Scientist: The surface the binder covers on this bacterial HicB family protein spans several strands, a helical face and the loops beside them.

The target is MLKYSYTLTRDTNGTFLVQFPDIPEAVTVGDTREDARINAREALEAALEIYFDQKRAIPLPSTTPRGSESIVLPALVTAKVLLANEMIAQGIRKAELARRMGLHMPQIDRLLDLRHSSKIETVEAALQQLGRQLDVQVV

The starting minibinder is SEKERRYLRKQLRKVAKIAGEEDFEELRKGDSALSRKLKALVEVAEEYFGISVEELAEMFREVRAE

Here is the predicted structure of the unmutated complex.
């Protein structure tokens, strides 16, 4: 489970600043607390897409300030983040993964697209090609 | 990249919508939540995206003119 904390800081004008301690690129504001929560989710998703484009290791949650709010990534998105990080850790490029899986590049591109509804089995198979196992917990 | 610029423009539009007549430099000097967001966006742009503060200021002017 990837659970990213964010802080809501109200200013004297009544607007809310959103910051993610573990994802510095995910910064936004909202006019109300509810707007800020909606914007926080959008900012987190957009920041994660940028990490995928830059092929940078995505920081995992490590900071949970008391009284902070949080966003739990959907399970499929979580699996894609972990796959991307593992590819970076092993120095495996998309073309090599495509070759190992017997897939074409557009299929790998979709697998690494947070917005695409990939099958979990495909993400699991990709991780297996990297010598990793996907472990799922209900908490 | 173009996704980085799109993200920054989207965030700057939110700043511009809330900001009154303050320009980019006036906002950078303040202490409001908007000012803190703008300062954080400058840091993100320079540190992580390699986009200068001058380019970010131009983006702010562009989105304000929309």
């Amino acid at each position: 489970m990837l659970k990213y904390s964010y802080t809501l800081t109200r200013d004297t004008n009544g607007t809310f600043l959103v910051q993610f301690p573990d994802i510095p690129e995910a910064v936004t504001v909202g006019d109300t607390r509810e707007d800020a929560r909606i914007n926080a989710r959008e900012a987190l998703e957009a920041a994660l897409e940028i990490y995928f484009d830059q092929k940078r290791a995505i920081p995992l949650p490590s900071t949970t300030p008391r009284g902070s709010e949080s966003i739990v990534l959907p399970a499929l998105v979580t699996a894609k983040v972990l796959l991307a990080n593992e590819m970076i850790a092993q120095g495996i490029r998309k073309a090599e993964l495509a070759r190992r899986m017997g897939l074409h590049m557009p299929q790998i591109d979709r697998l690494l697209d947070l917005r695409h509804s990939s099958k979990i089995e495909t993400v699991e198979a990709a991780l297996q090609q990297l010598g990793r196992q996907l472990d799922v917990q209900v908490v | 990249s173009e996704k980085e610029r799109r993200y920054l423009r989207k965030q700057l539009r939110k700043v511009a919508k809330i900001a009154g007549e303050e320009d980019f430099e006036e906002l950078r000097k303040g202490d409001s939540a908007l000012s803190r967001k703008l300062k954080a966006l400058v840091e993100v742009a320079e540190e992580y995206f390699g986009i200068s503060v001058e380019e970010l200021a131009e983006m702010f002017r562009e989105v304000r003119a929309e």

Colleague: Every effect I describe comes from computed structures, and neither structures nor outcomes are confirmed by experiment.

Scientist: What happens with A33->V and A40->L in the binder?

Colleague: Together they are expected to help, and both are carried forward. The start has no reliable placement on the target. Now V33, in the third helix, rests against target D11, T15 and L17, with a backbone hydrogen bond to D11, while L40 meets Q19 and V27. Larger nonpolar side chains probably cover these strands better, though the credit cannot be split here.

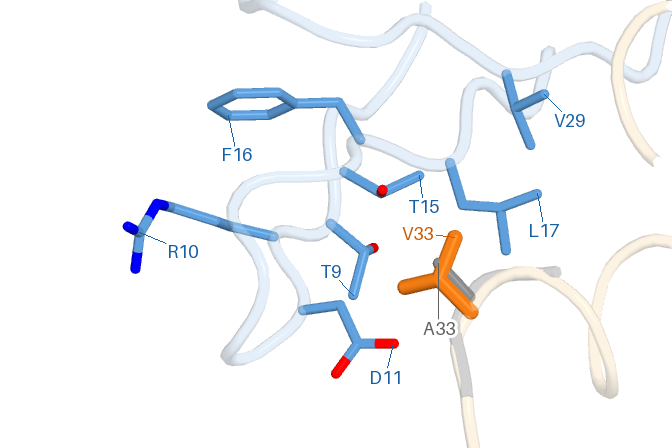
A33->V near target D11, T15 and L17, with the old side chain gray, the new one orange and target residues blue. In every panel, a dashed line is a polar contact in that particular model; the text follows the consensus of the predictions, so the two can differ.

Scientist: And F49->V, in the same helix?

Colleague: The predicted effect is negative. The ring lies against target E25 and I50, whereas valine keeps no lasting contact, presumably being too short. Other contacts shift too, with binder Y7 leaving target A43.

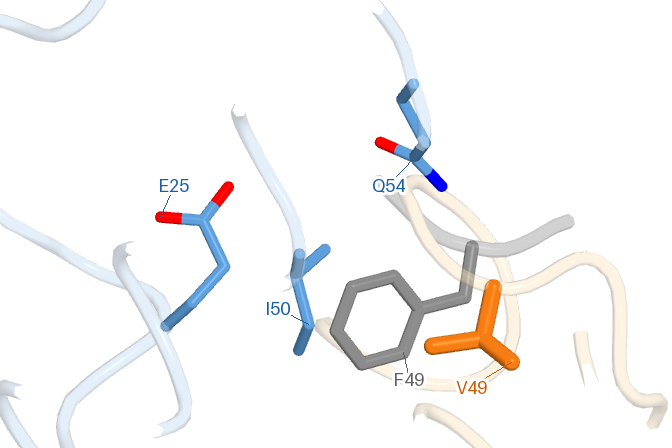
F49->V with target E25, I50 and Q54.

Scientist: How about Q11->L with Y48->R?

Colleague: That variant is expected to hurt, and its placement becomes uncertain. Q11, in the first helix, hydrogen-bonds to target T28, which a leucine side chain cannot do. Y48 touches target P24, E25 and R56, where arginine might be repelled by R56. Either could be responsible.

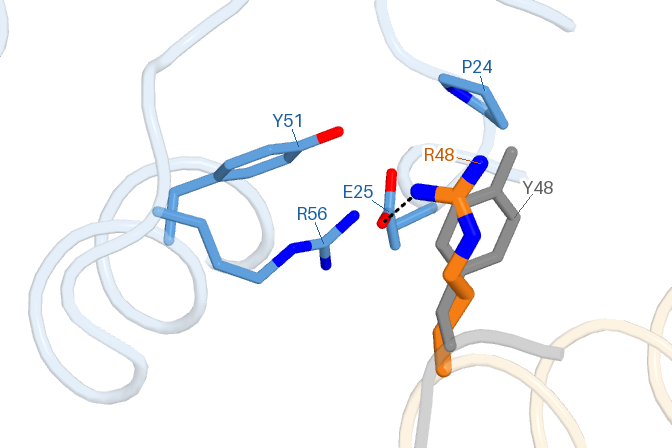
Y48->R with target P24, E25 and R56.

Scientist: What about K14->A with L40->Y?

Colleague: They are predicted to impair binding severely, leaving no dependable arrangement. Alanine gives up K14's hydrogen bond to target N39, and tyrosine may crowd L40's spot at Q19 and V27.

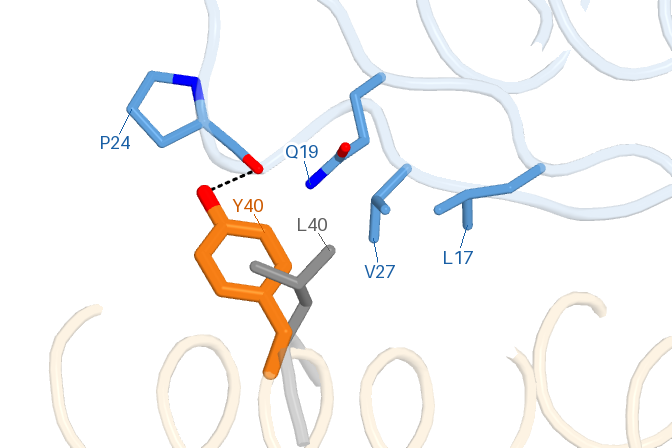
L40->Y with target L17, Q19 and V27.

Scientist: Take Y7->W alone.

Colleague: It is predicted to be very harmful. Y7 nestles against A43, A46 and I50 on the target's helical face and hydrogen-bonds to the backbone of E25 and V27. With tryptophan the binder finds no clear position, probably because the ring is bulkier and lacks the hydroxyl.

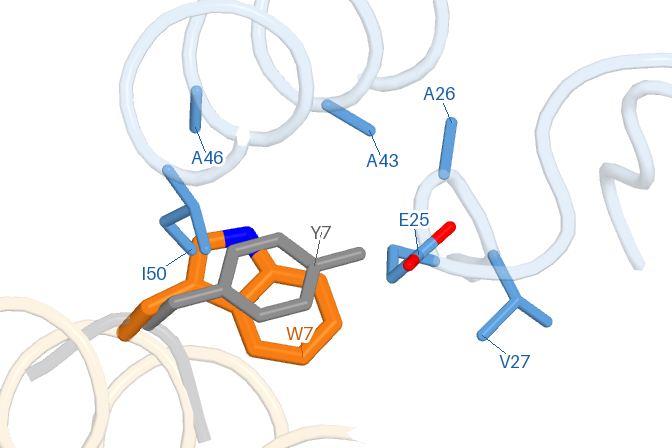
Y7->W with target E25, V27, A43, A46 and I50.

Scientist: What does V44->L do?

Colleague: It is predicted to be harmless, without a gain, so valine stays. Both side chains lean on target E25, and the extra carbon finds no new partner.

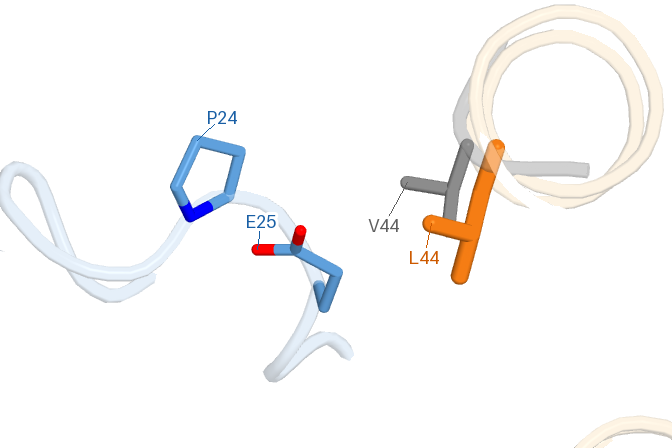
V44->L with target P24 and E25.

Scientist: And K3->L, near the binder's N-terminus?

Colleague: This is predicted to improve binding and joins the best design so far. Lysine forms a salt bridge with target D53, while leucine sits against both E49 and D53. Even acidic residues have nonpolar stems, and covering them may be worth more than an exposed charge pair.

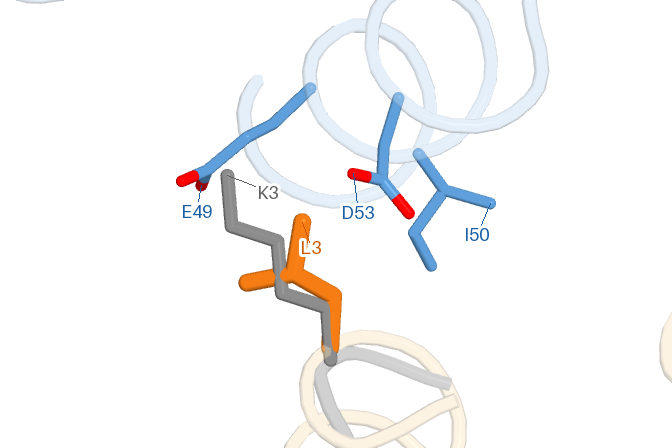
K3->L with target E49, I50 and D53.

Scientist: Suppose we combine K17->H and F49->H.

Colleague: The predicted effect is strongly negative, and the placement is no longer reliable. K17 loses its salt bridge to target D31, and a smaller, more polar ring replaces F49 beside I50. Histidine, mostly uncharged, may suit neither role, but this variant cannot separate them.

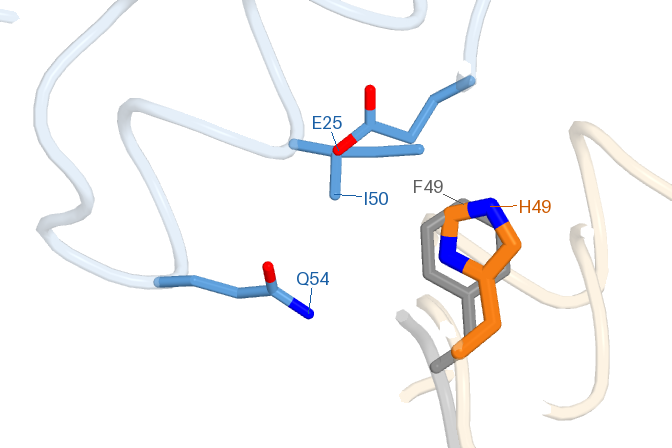
F49->H with target E25, I50 and Q54.

Scientist: What about L3->Q?

Colleague: Expect it to hurt badly, the prediction says. Glutamine still touches target D53 and trades E49 for I50. It offers neither leucine's greasy surface nor lysine's charge, though the contacts hardly explain so large a drop.

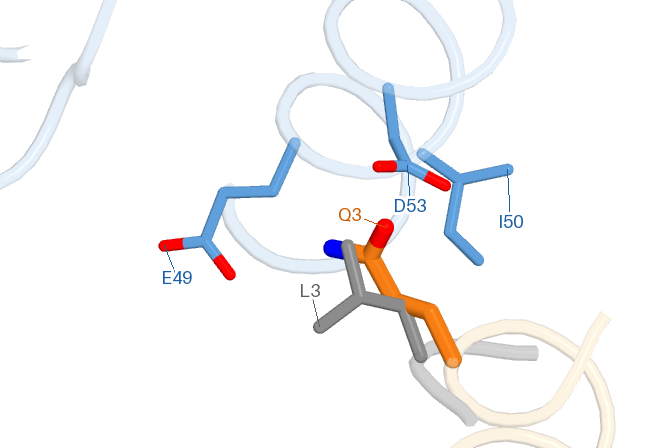
L3->Q with target E49, I50 and D53.

Scientist: How does K14->H fare?

Colleague: It is predicted to be harmful. Histidine stays against target N39 but loses lysine's hydrogen bond to it and the salt bridge with E42. Reach and charge both seem useful here.

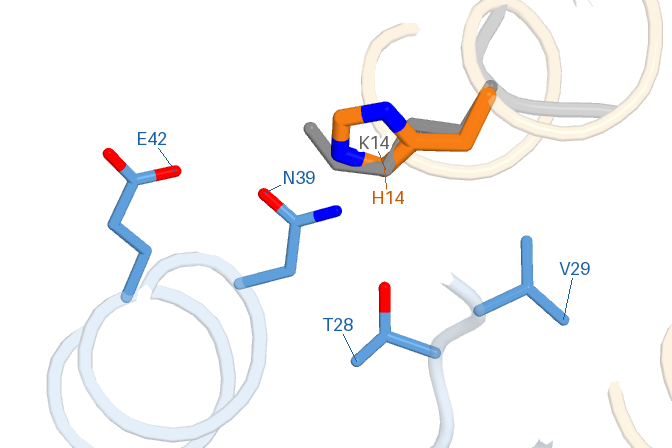
K14->H with target N39 and E42.

Scientist: And I18->L, further along the first helix?

Colleague: The predicted effect is neutral, and isoleucine stays. Both isomers rest against target D31, so the branching appears to matter little.

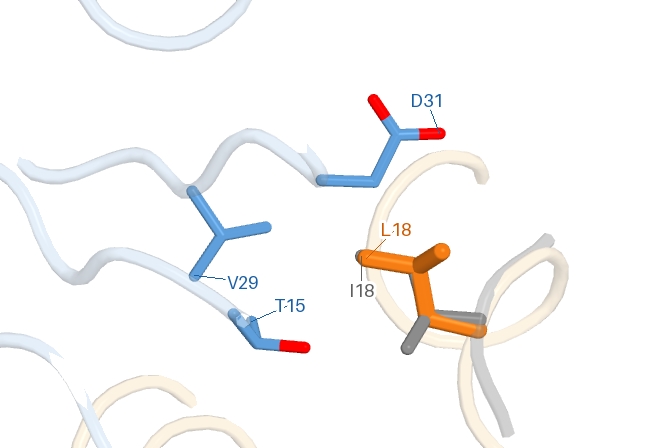
I18->L with target T15, V29 and D31.

Scientist: What does the reversal L40->A do?

Colleague: That is expected to hurt. Leucine spans target L17, Q19 and V27, while alanine reaches only V27. Binder I18 picks up T15 and V29, evidently too little to compensate. This isolates position 40 and suggests that filling that space matters.

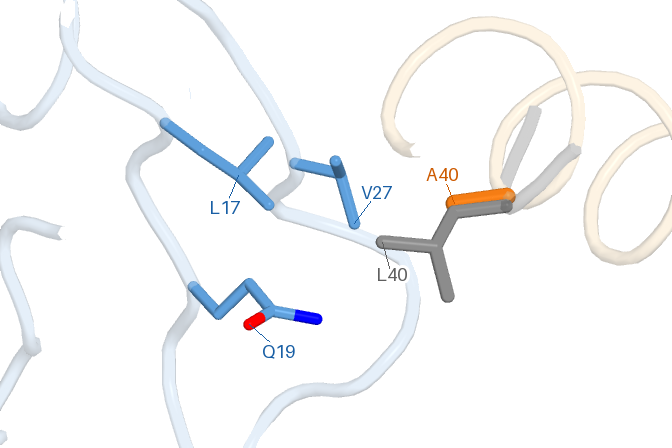
L40->A with target L17, Q19 and V27.

Scientist: How about L3->K with K10->L?

Colleague: The pair is predicted to impair binding. K3 regains the salt bridge with target D53 but leaves E49, reversing an earlier gain. L10 loses lysine's salt bridge to E42 and makes no stable contact instead. Both may contribute.

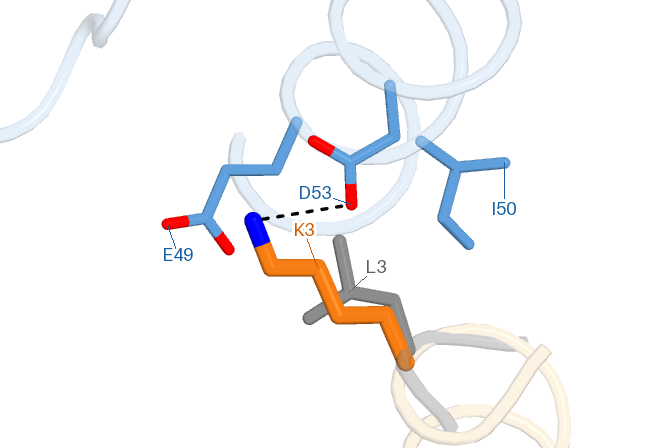
L3->K with target E49, I50 and D53.

Scientist: And L41->Y with V44->W?

Colleague: These are predicted to be very harmful, with no trustworthy placement remaining. L41 only grazes target V27, and V44 lies against E25. Such large rings may not fit between the third helix and the target.

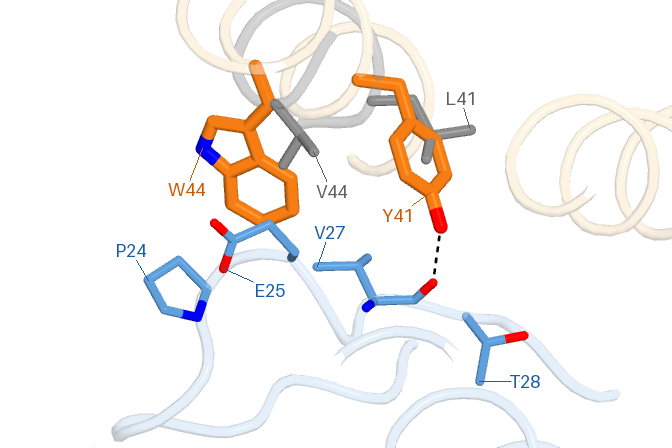
V44->W and L41->Y with target P24, E25, V27 and T28.

Scientist: What happens with E2->R and K37->A?

Colleague: The predicted effect is strongly positive, and both enter the best design so far. Position 2 has no persistent contact either way. K37 presses against target L17, V27, T28 and V29, whereas alanine just brushes that patch. Binder I18 gains T15, V29 and G30, although the K10 salt bridge, the K14 hydrogen bond and Q11's packing against T28 disappear. Removing a bulky charge from a largely nonpolar patch may let the helices settle, but R2 could also suit this acidic surface from a distance.

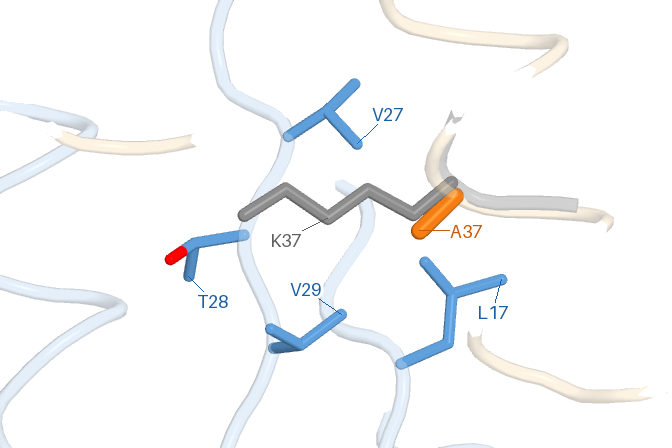
K37->A with target L17, V27, T28 and V29.

Scientist: What about L3->K with L40->H?

Colleague: Together they are predicted to be harmless but no better, so neither is kept. K3 again forms a salt bridge with target D53. H40 loses L17, keeps V27, and hydrogen-bonds to Q19 and the P24 backbone. Those bonds may offset lost nonpolar contact.

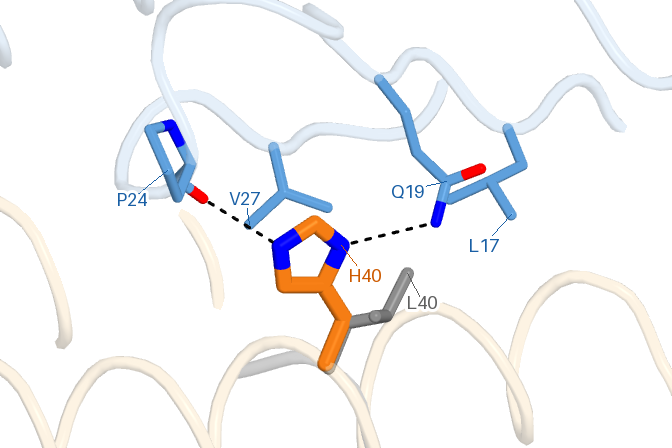
L40->H with target L17, Q19, P24 and V27.

Scientist: And S32->K, in the loop before the third helix, with V44->Y?

Colleague: This variant is expected to hurt. Position 32 skims target D11 either way. Y44 adds P24 and V27 to its E25 contact, while binder Y48 moves from P24 to R56 and V33 leaves R10. The ring may displace its neighbors, though K32 could share the blame.

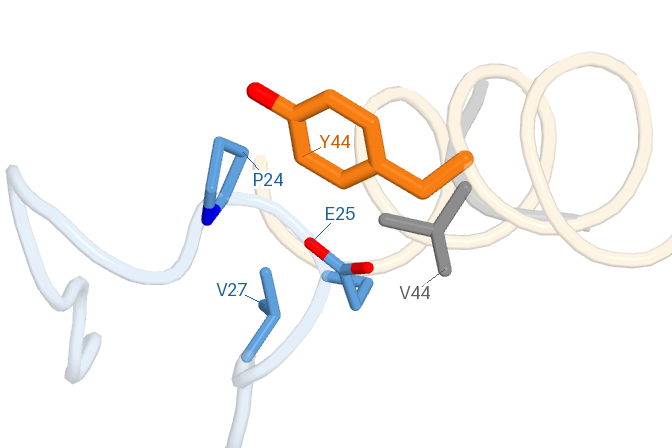
V44->Y with target P24, E25 and V27.

Scientist: What does Y48->V do?

Colleague: The predicted effect is negligible, and tyrosine stays. Valine keeps target E25 but loses P24, and binder V33 leaves R10. The ring appears dispensable here.

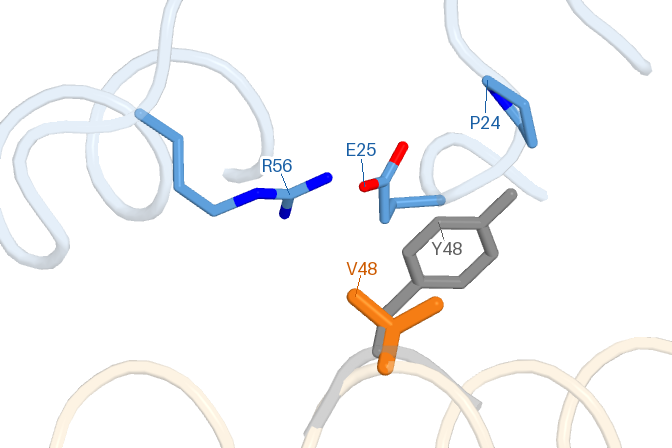
Y48->V with target P24, E25 and R56.

Scientist: Which design comes out best overall?

Colleague: The one carrying E2->R, K3->L, A33->V, K37->A and A40->L. It has a confidently modelled interface and is predicted to bind far better than the start.

Its sequence is SRLERRYLRKQLRKVAKIAGEEDFEELRKGDSVLSRALKLLVEVAEEYFGISVEELAEMFREVRAE

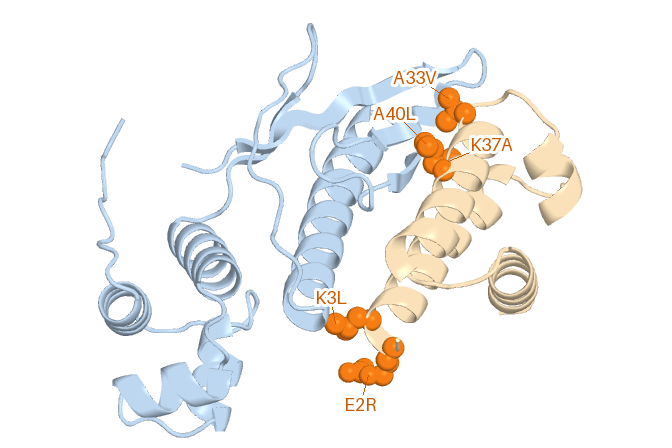
The final complex, with the target pale blue, the binder pale orange and side chains that differ from the start as orange spheres.

Scientist: So what does this target want from a binder?

Colleague: On the first helix, the predictions favor tyrosine at 7, bridging the target's helical face and the E25 and V27 backbone, a long positive side chain at 14 beside N39 and E42, and leucine at 3 against D53. Q11 hydrogen-bonds to T28, and position 18 accepts isoleucine or leucine.

On the third helix, they favor nonpolar cover for the strands from V33 and L40, and phenylalanine at 49 against E25 and I50. Histidine at 40 is tolerated alongside K3. Alanine at 37 and arginine at 2 are favored as a pair. Position 44 accepts valine or leucine, and 48 tyrosine or valine.

They argue against tryptophan at 7, glutamine at 3, histidine at 14, and shrinking 40 to alanine or 49 to valine. Large rings at 41 and 44 look risky too, though they appear only in combined mutations.